# A nanobody against a Salinigranum transcriptional regulator

Our target is a helix-turn-helix transcriptional regulator from Salinigranum, or possibly one domain of it. The site is an acidic surface formed by two helical stretches and the turn that ends the first.

The target sequence: MSTLDEYLRLLANVQRRRILQALADGGSVTVHDDDPTRHARLYHVHLPKLAAADLVDWDPVGGVAVPGPAFDDIVPLLDAIDQLSDES

The starting binder, a 125-residue nanobody, numbered sequentially along the chain rather than by an antibody scheme: QVQLVESGGGLVQAGGSLRLACIASGRTSSVHLTAWFRQAPGKEREFVAAIGRLSGSTYYGESVKGRFTISRDNAKNTVYLQMNRLKPEDTAVYFCAAGLRAGVPPLLEENYDFWGQGTQVTVSS

The predicted pose of the binder on its target:
Amino acid sequence: MSTLDEYLRLLANVQRRRILQALADGGSVTVHDDDPTRHARLYHVHLPKLAAADLVDWDPVGGVAVPGPAFDDIVPLLDAIDQLSDES
Amino acid sequence: QVQLVESGGGLVQAGGSLRLACIASGRTSSVHLTAWFRQAPGKEREFVAAIGRLSGSTYYGESVKGRFTISRDNAKNTVYLQMNRLKPEDTAVYFCAAGLRAGVPPLLEENYDFWGQGTQVTVSS
């Protein structure tokens, strides 16, 4: 699977996309959702997938994520998604 | 490649309100962060607030949290700072700044690449 295919698959999920967009804007994000089901998915599914792709570094105990070593590689895709959302 | 023009500064009594605007032109699609900083005479420049383009997340300095609100109007390429319950210690030159890099802390002035000329805000007691 190509790196682009992997990134597109990761970006197809709204929770992963929101994490990456918040990291792009703030340099860190608290891993939290008020809904217990979504919160559990952040911790057990989404953050682990993003970390495995080197897009985030995170501490499950502290609940904070920061950009990982490959984060800069996905920024152009985040920008492209944002430009499509600006179409009116 | 990004130009920033501030407006809305002036003289206001303590307890009053003021709204600053930062109008961006040029390659504005390259901007990830837009922020306000302020500098009082004899003091270091201080982070006030920032807004991110991708998430719309907002960030505030502790001294203004709860009193100031940053917002964005994409149609006008304009970022606003609504300043309520103003205090004499809010007196400063307010600068708009734009940062091109993603994934960097918004509080640090070194993460901003373009700066406006500043607008004076004076809060009288």

All three binding loops take part. In CDR1, H32 hydrogen-bonds to target D79 and L33 rests on target D25. In CDR2, R53, L54 and S55 span the two helices, while Y59 meets target G26. CDR3 brings A102, G103 and P106 to the region around target A24 and G26.

Every verdict on binding here, like every structure, comes from computation rather than experiment. Each mutant is built on the running best, initially the starting design.

## CDR1 and CDR2 around the target's aspartates

With L33→I and R53→L, does the modelled binder become less sticky toward the target? Yes, it is predicted to be far less sticky. No reliable bound arrangement emerges, so we have no new contacts to inspect. Leucine cannot make the salt bridges that R53 forms with target D79 and D82, a plausible cause, although the branched isoleucine beside target D25 may contribute.

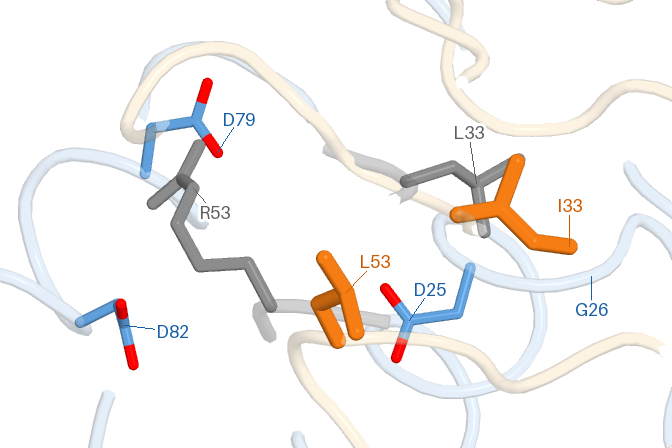
R53→L and L33→I near target D25, G26, D79 and D82, with old side chains gray, new ones orange and target residues blue. These views use one predicted model apiece and draw its polar contacts as dashes; the discussion ignores those that don't recur across predictions.

Do S55→H and Y59→L tend to improve binding or spoil it? They seem to do neither in the prediction. H55 gives up serine's side-chain hydrogen bond to target D25 but reaches A22, while L59 lets go of target G26. Binder L33 also leaves D25, whereas the backbones of binder G56 and S57 now bond to it. Gains may offset losses, and we keep the starting design.

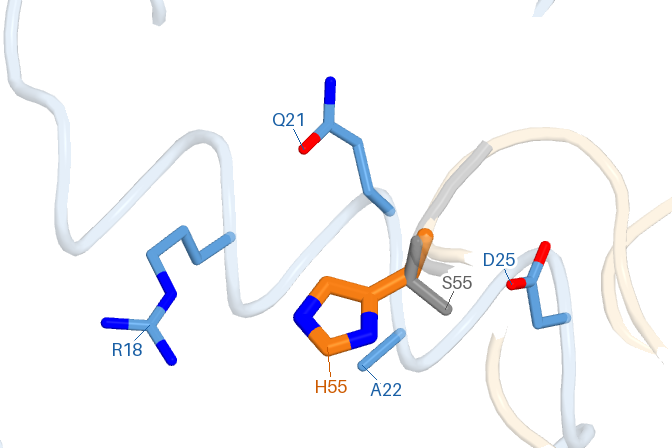
S55→H beside target R18, Q21, A22 and D25.

Does the mutant with L33→N and R53→K bind less or more avidly than the running best? More avidly, by computation. Where leucine only leans on target D25, asparagine hydrogen-bonds to its backbone. K53 keeps the salt bridge to target D79 and loses the one to D82, and both K53 and binder G56 gain backbone hydrogen bonds to D25. The richer polar network probably explains the gain, and both replacements carry forward.

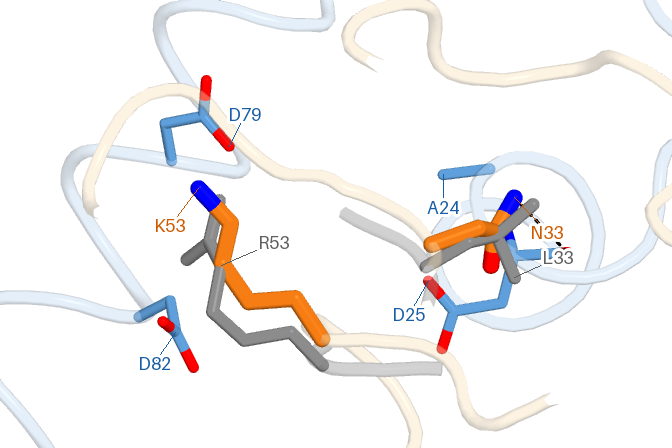
R53→K and L33→N with target A24, D25, D79 and D82.

Before L54→F and S55→R go on the order sheet, do they hurt binding? No, they are predicted to help. The phenyl ring keeps leucine's contacts with target Q21, L78 and D82 and adds A24 and D79, apparently filling the space between the helices better. R55 lies against target R18 despite their like charges, and binder S57 takes over the side-chain hydrogen bond to D25. We cannot divide the credit, and both join the running best.

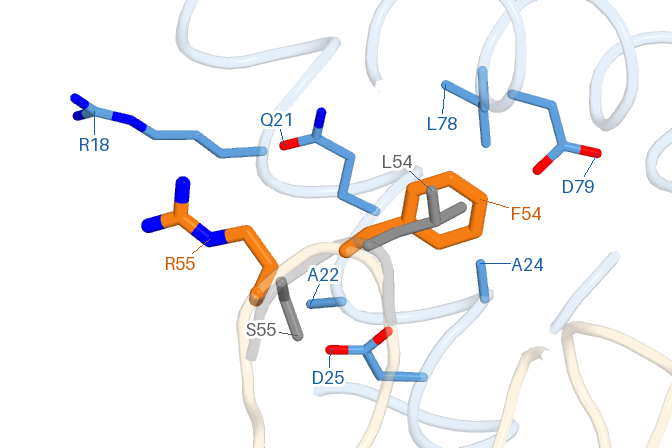
L54→F and S55→R among target R18, Q21, A24, D25, L78 and D79.

Is the mutant with R55→K and Y59→V a weaker or stronger partner? Much weaker, the model suggests. Lysine remains near the positive charge of target R18 but no longer nestles against it. Valine loses tyrosine's hold on target D25 and G26, and binder H32 loses its bond to D79. Since the earlier L59 mutant tolerates losing the ring, the damage may come from these losses together.

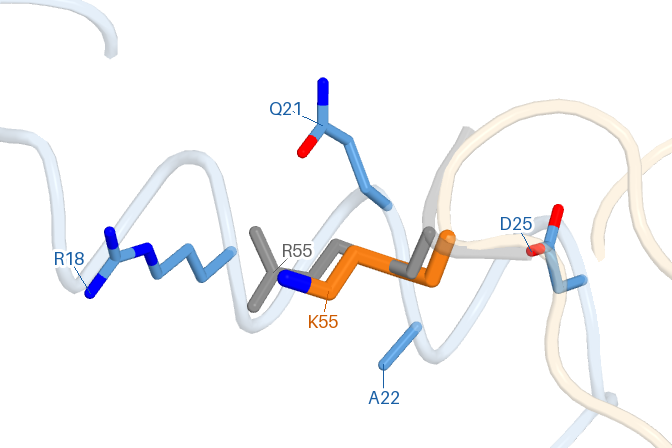
R55→K next to target R18, Q21, A22 and D25.

## The end of the target helix and its neighbours

Do G56→N and G103→I make the binder less sticky? Yes, far less in the prediction, which yields no trustworthy complex. In the running best, both glycines bond through their backbones, G56 to target D25 and G103 to target A24. Glycine permits close approaches and unusual backbone angles, so adding a side chain could disturb either fit.

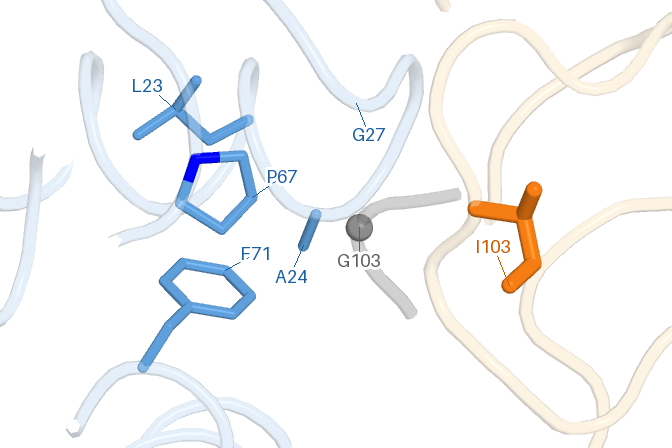
G103→I, laid onto the earlier design's pose, near target L23, A24, G27, P67 and F71.

Would you expect R55→Y and G56→R to improve binding or spoil it? They spoil predicted binding badly. The original residues both offer backbone hydrogen bonds to target D25, and two bulky replacements side by side might distort that turn. With no convincing placement for the mutant, this remains a guess.

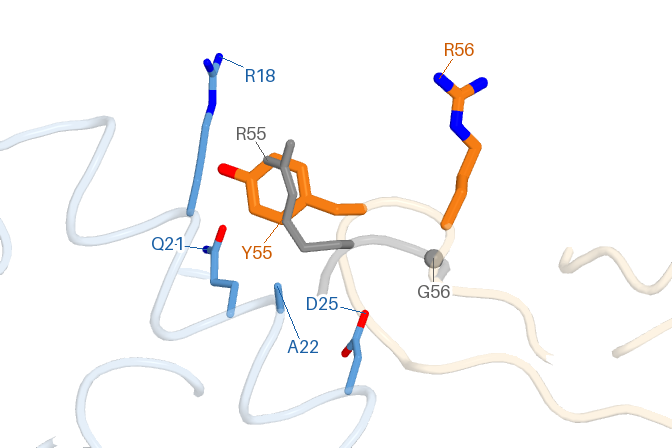
R55→Y and G56→R, laid onto the earlier design's pose, with target R18, Q21, A22 and D25.

With Y59→F and G103→Q, does the nanobody bind less or more avidly? Far less avidly, according to the calculation. F59 still covers target D25 and G26 but lacks the hydroxyl that bonds to the G26 backbone. Q103 keeps the backbone bond to target A24, touches P67 and F71, and hydrogen-bonds to D72. These contacts do not explain so large a drop, a reminder that touching more residues need not mean fitting better.

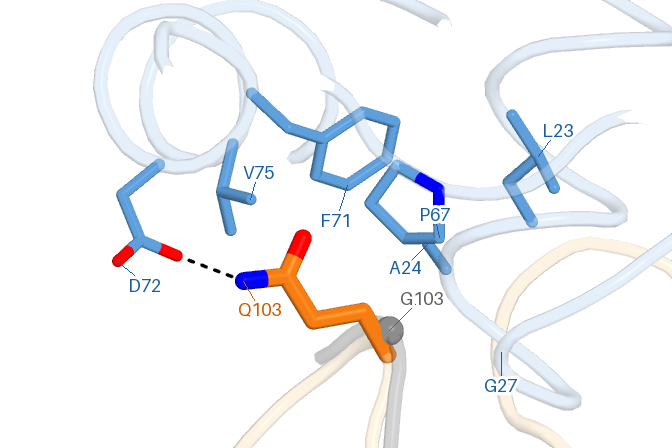
G103→Q facing target A24, P67, F71, D72 and V75.

Suppose we order H32→Y alone: does it hurt binding? No, it actually helps in the model. Tyrosine preserves histidine's hydrogen bond to target D79, and its larger ring also settles against V75 and D79. It seems to add surface contact without sacrificing the polar one. Here the credit belongs to a single replacement, and Y32 enters the running best.

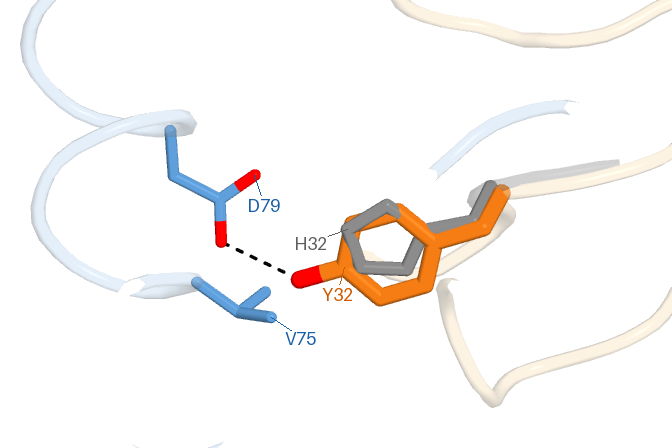
H32→Y beside target V75 and D79.

Do F54→N and V104→S make a weaker or stronger partner? A much weaker one is predicted, with no dependable docking geometry. V104 only grazes target D25 through G27, whereas F54 spans both helices. Exchanging that broad ring for a small polar amide is the likelier culprit, though the pair does not isolate it.

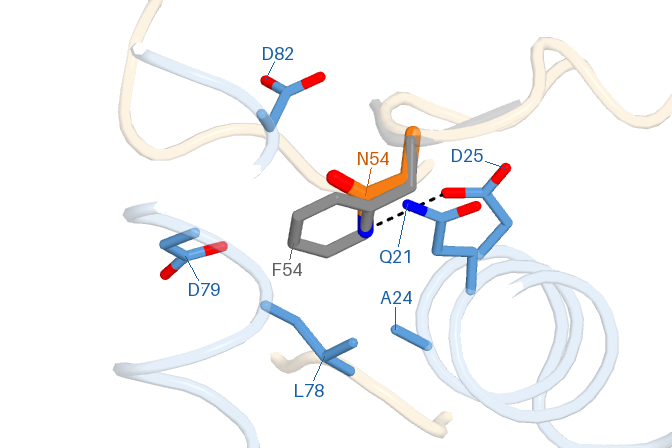
F54→N among target Q21, A24, D25, L78, D79 and D82.

With R55→E and S57→N, does the binder lose stickiness? Yes, it is computed to be less sticky. Glutamate removes the like-charge pairing with target R18, but it forms no salt bridge and loses arginine's contacts with R18 and A22. N57 meanwhile gives up serine's hydrogen bonds to target D25. Those losses apparently outweigh any electrostatic relief.

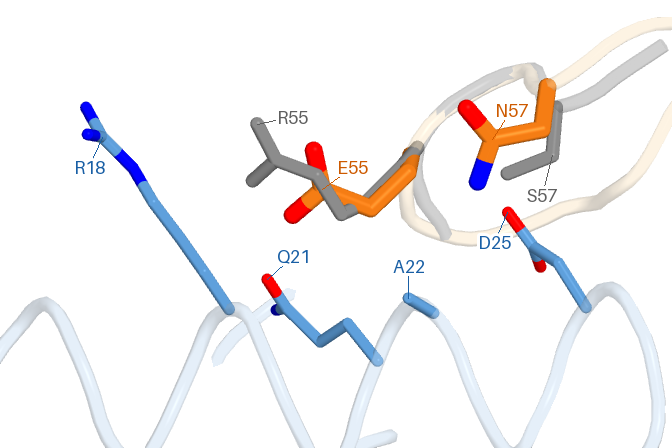
R55→E and S57→N near target R18, Q21, A22 and D25.

Does A102→R tend to improve binding or spoil it? It spoils it severely in the prediction. Arginine touches target A24 and V75, just as alanine does, and finds no salt bridge. Meanwhile binder Y32 slips off target V75, and binder Y59 off D25. The long charged chain may be nudging the rest of the interface out of place.

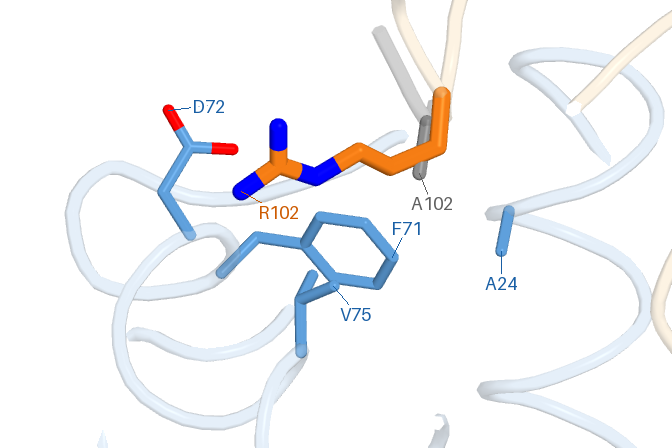
A102→R with target A24, F71, D72 and V75.

## Side chains bordering target D25

Does the mutant with G56→D and Y59→W bind less or more avidly than the running best? About equally, as modelled. D56 only brushes target D25, without glycine's backbone bond, and W59 covers D25 and G26 without tyrosine's hydrogen bond. The contacts do not show why this costs so little, but neither bond looks indispensable. The running best stays as it is.

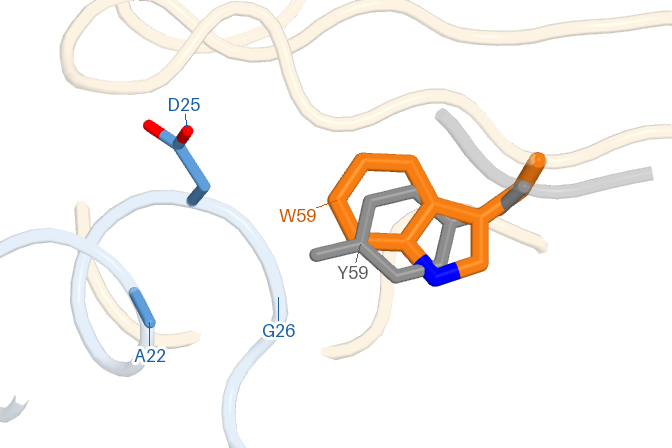
Y59→W near target A22, D25 and G26.

Before we order N33→L and F54→L, do they hurt binding? Yes, predicted binding suffers. Both restore starting residues. L33 cannot make asparagine's hydrogen bond to the backbone of target D25, and L54 keeps most of the ring's neighbours but loses target D79. This supports N33 and F54 as a pair without telling us which matters more.

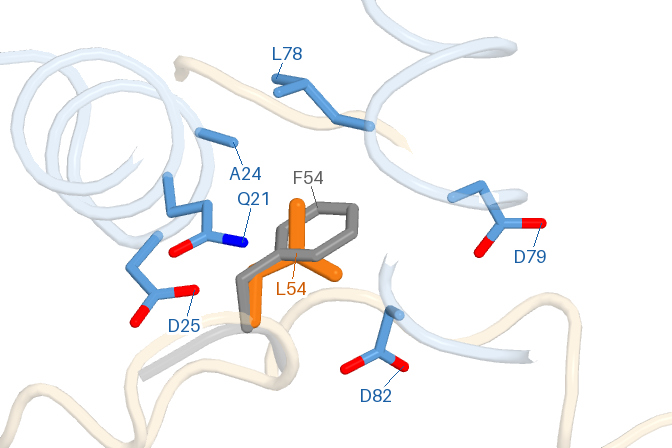
F54→L among target Q21, A24, D25, L78, D79 and D82.

Is a nanobody with N33→Y and S57→F a weaker or stronger partner? Weaker, the prediction says. Y33 trades the bond to target D25's backbone for bonds to those of A24 and G26. F57 lies against target A22 and D25 and keeps its backbone bond, but has no hydroxyl for the aspartate. Binder Y59 also loses its bond to G26, so small polar residues seem to suit this cluster better.

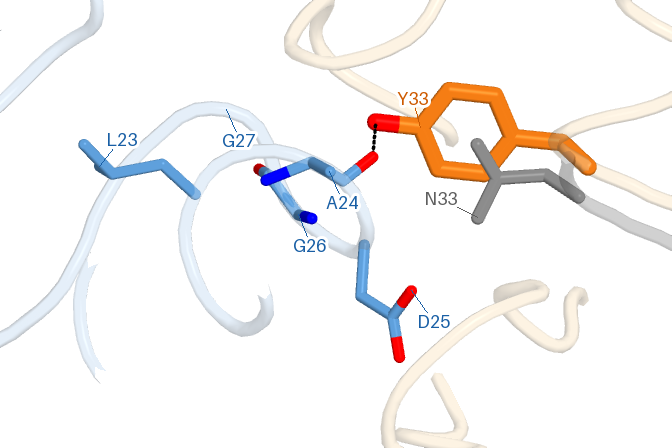
N33→Y alongside target L23, A24, D25, G26 and G27.

## CDR3 and CDR2 on either side of target A24

With G56→R and G103→R, does the binder become less sticky? Yes, the computed loss is large. Both backbone hydrogen bonds survive, and R103 even reaches target P67 and F71 and forms a salt bridge with D72. Yet binder Y59 no longer rests on target D25 and G26. Making room for the arginines may shift the binder at a cost the salt bridge cannot repay.

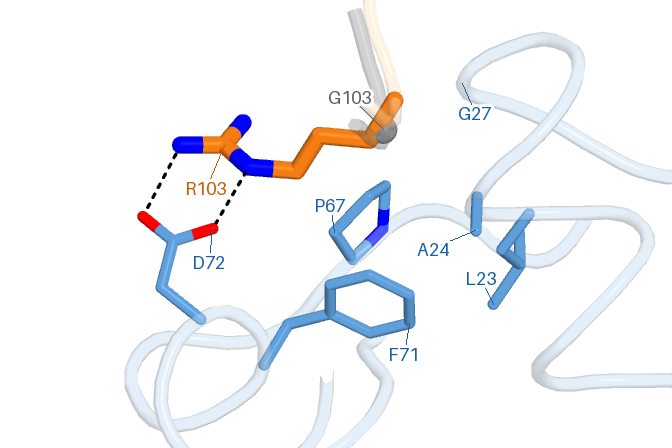
G103→R facing target A24, G27, P67, F71 and D72.

Should N33→I and G103→F improve binding or spoil it? They are predicted to spoil it greatly. I33 loses the hydrogen bond to target D25. F103 spreads over target A24, P67, F71, D72 and V75, but binder A102 comes away from A24 and binder Y59 from D25. Once again, new contacts at position 103 come with losses elsewhere, which suggests crowding.

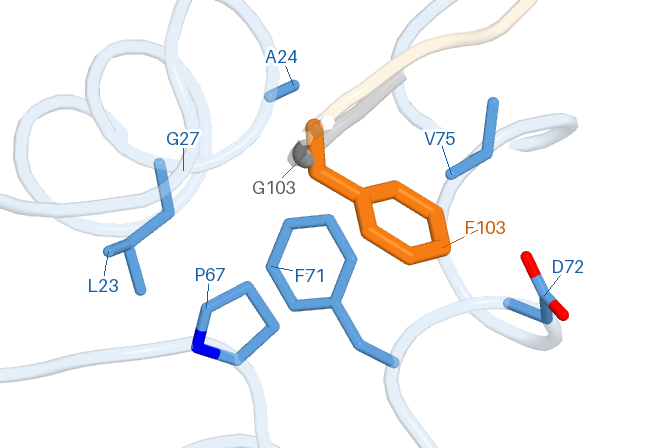
G103→F among target A24, P67, F71, D72 and V75.

Do F54→Y and G103→L make the nanobody bind less or more avidly? Far less avidly in the model, which finds no credible bound position. Tyrosine adds a hydroxyl where F54 fits between the helices, and leucine adds bulk where G103 approaches target A24. The other mutants at 103 cast suspicion on leucine, without clearing tyrosine.

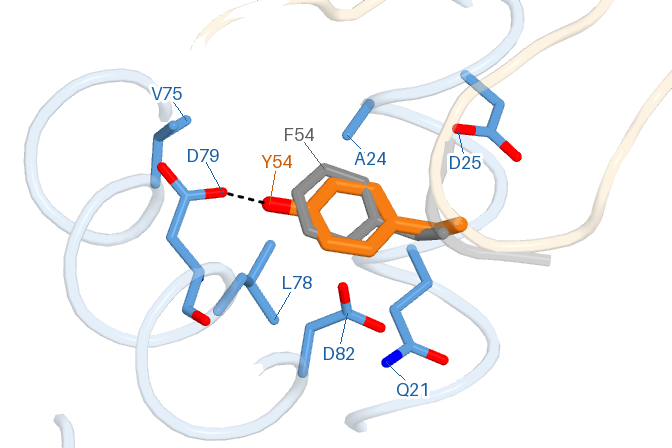
F54→Y near target Q21, A24, V75, L78, D79 and D82.

If G52→K and K53→R go on the order sheet, do they hurt binding? Yes, predicted binding suffers heavily, and the complex is too uncertain to read. R53 is accommodated in the starting design, where it bridges to target D79 as K53 does. That points toward position 52, where a glycine just skimming target D25 may leave no room for lysine.

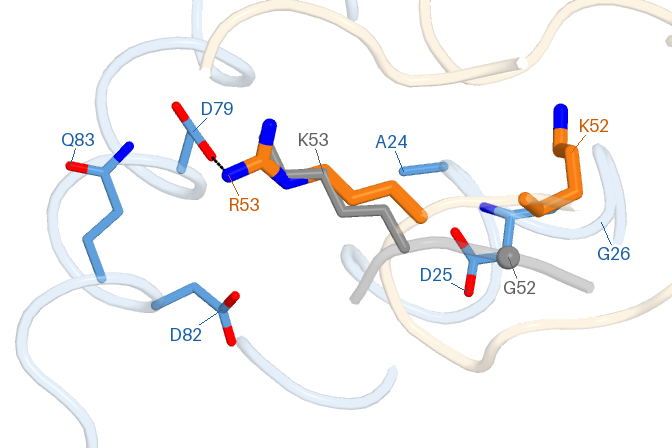
K53→R and G52→K with target A24, D25, G26, D79, D82 and Q83.

## The whole interface

The overall best design carries H32→Y, L33→N, R53→K, L54→F and S55→R. It is predicted to bind far better than the start, and its interface is modelled with confidence.

Its sequence: QVQLVESGGGLVQAGGSLRLACIASGRTSSVYNTAWFRQAPGKEREFVAAIGKFRGSTYYGESVKGRFTISRDNAKNTVYLQMNRLKPEDTAVYFCAAGLRAGVPPLLEENYDFWGQGTQVTVSS

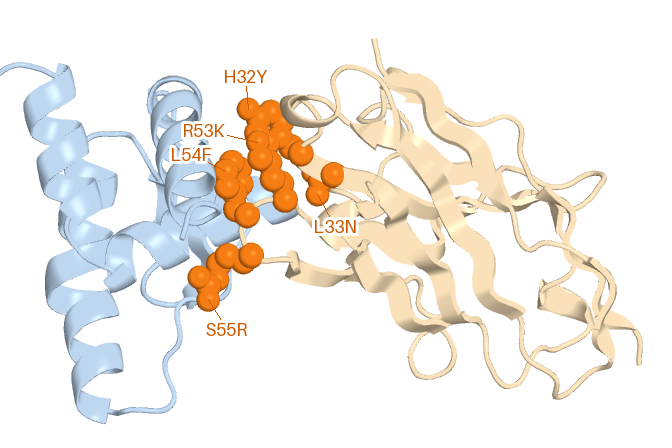
The final complex, with the target pale blue, the binder pale orange and side chains that differ from the start as orange spheres.

So what does this target want? The predictions favor surrounding target D25 with hydrogen bonds, from the binder's backbone at positions 53 through 57 and from small polar side chains, N33 and S57. They favor a broad hydrophobic ring, F54, between the helices, with a positive K53 and an aromatic, hydrogen-bonding Y32 at target D79. Binder R55 is acceptable beside target R18 despite its charge. Binder Y59 covers target D25 and G26, though positions 56 and 59 allow some variation.

In CDR3, the predictions favor staying small, with A102 and G103 close against target A24. Arginine at 102 is enough to cause a large predicted loss, and every mutant with a side chain at 103 fares far worse, although each carries a second replacement. The predictions therefore argue against bulk at those positions and probably at 52, against removing the charge at 53 or the ring at 54, and against reaching for new contacts at the expense of those around target D25.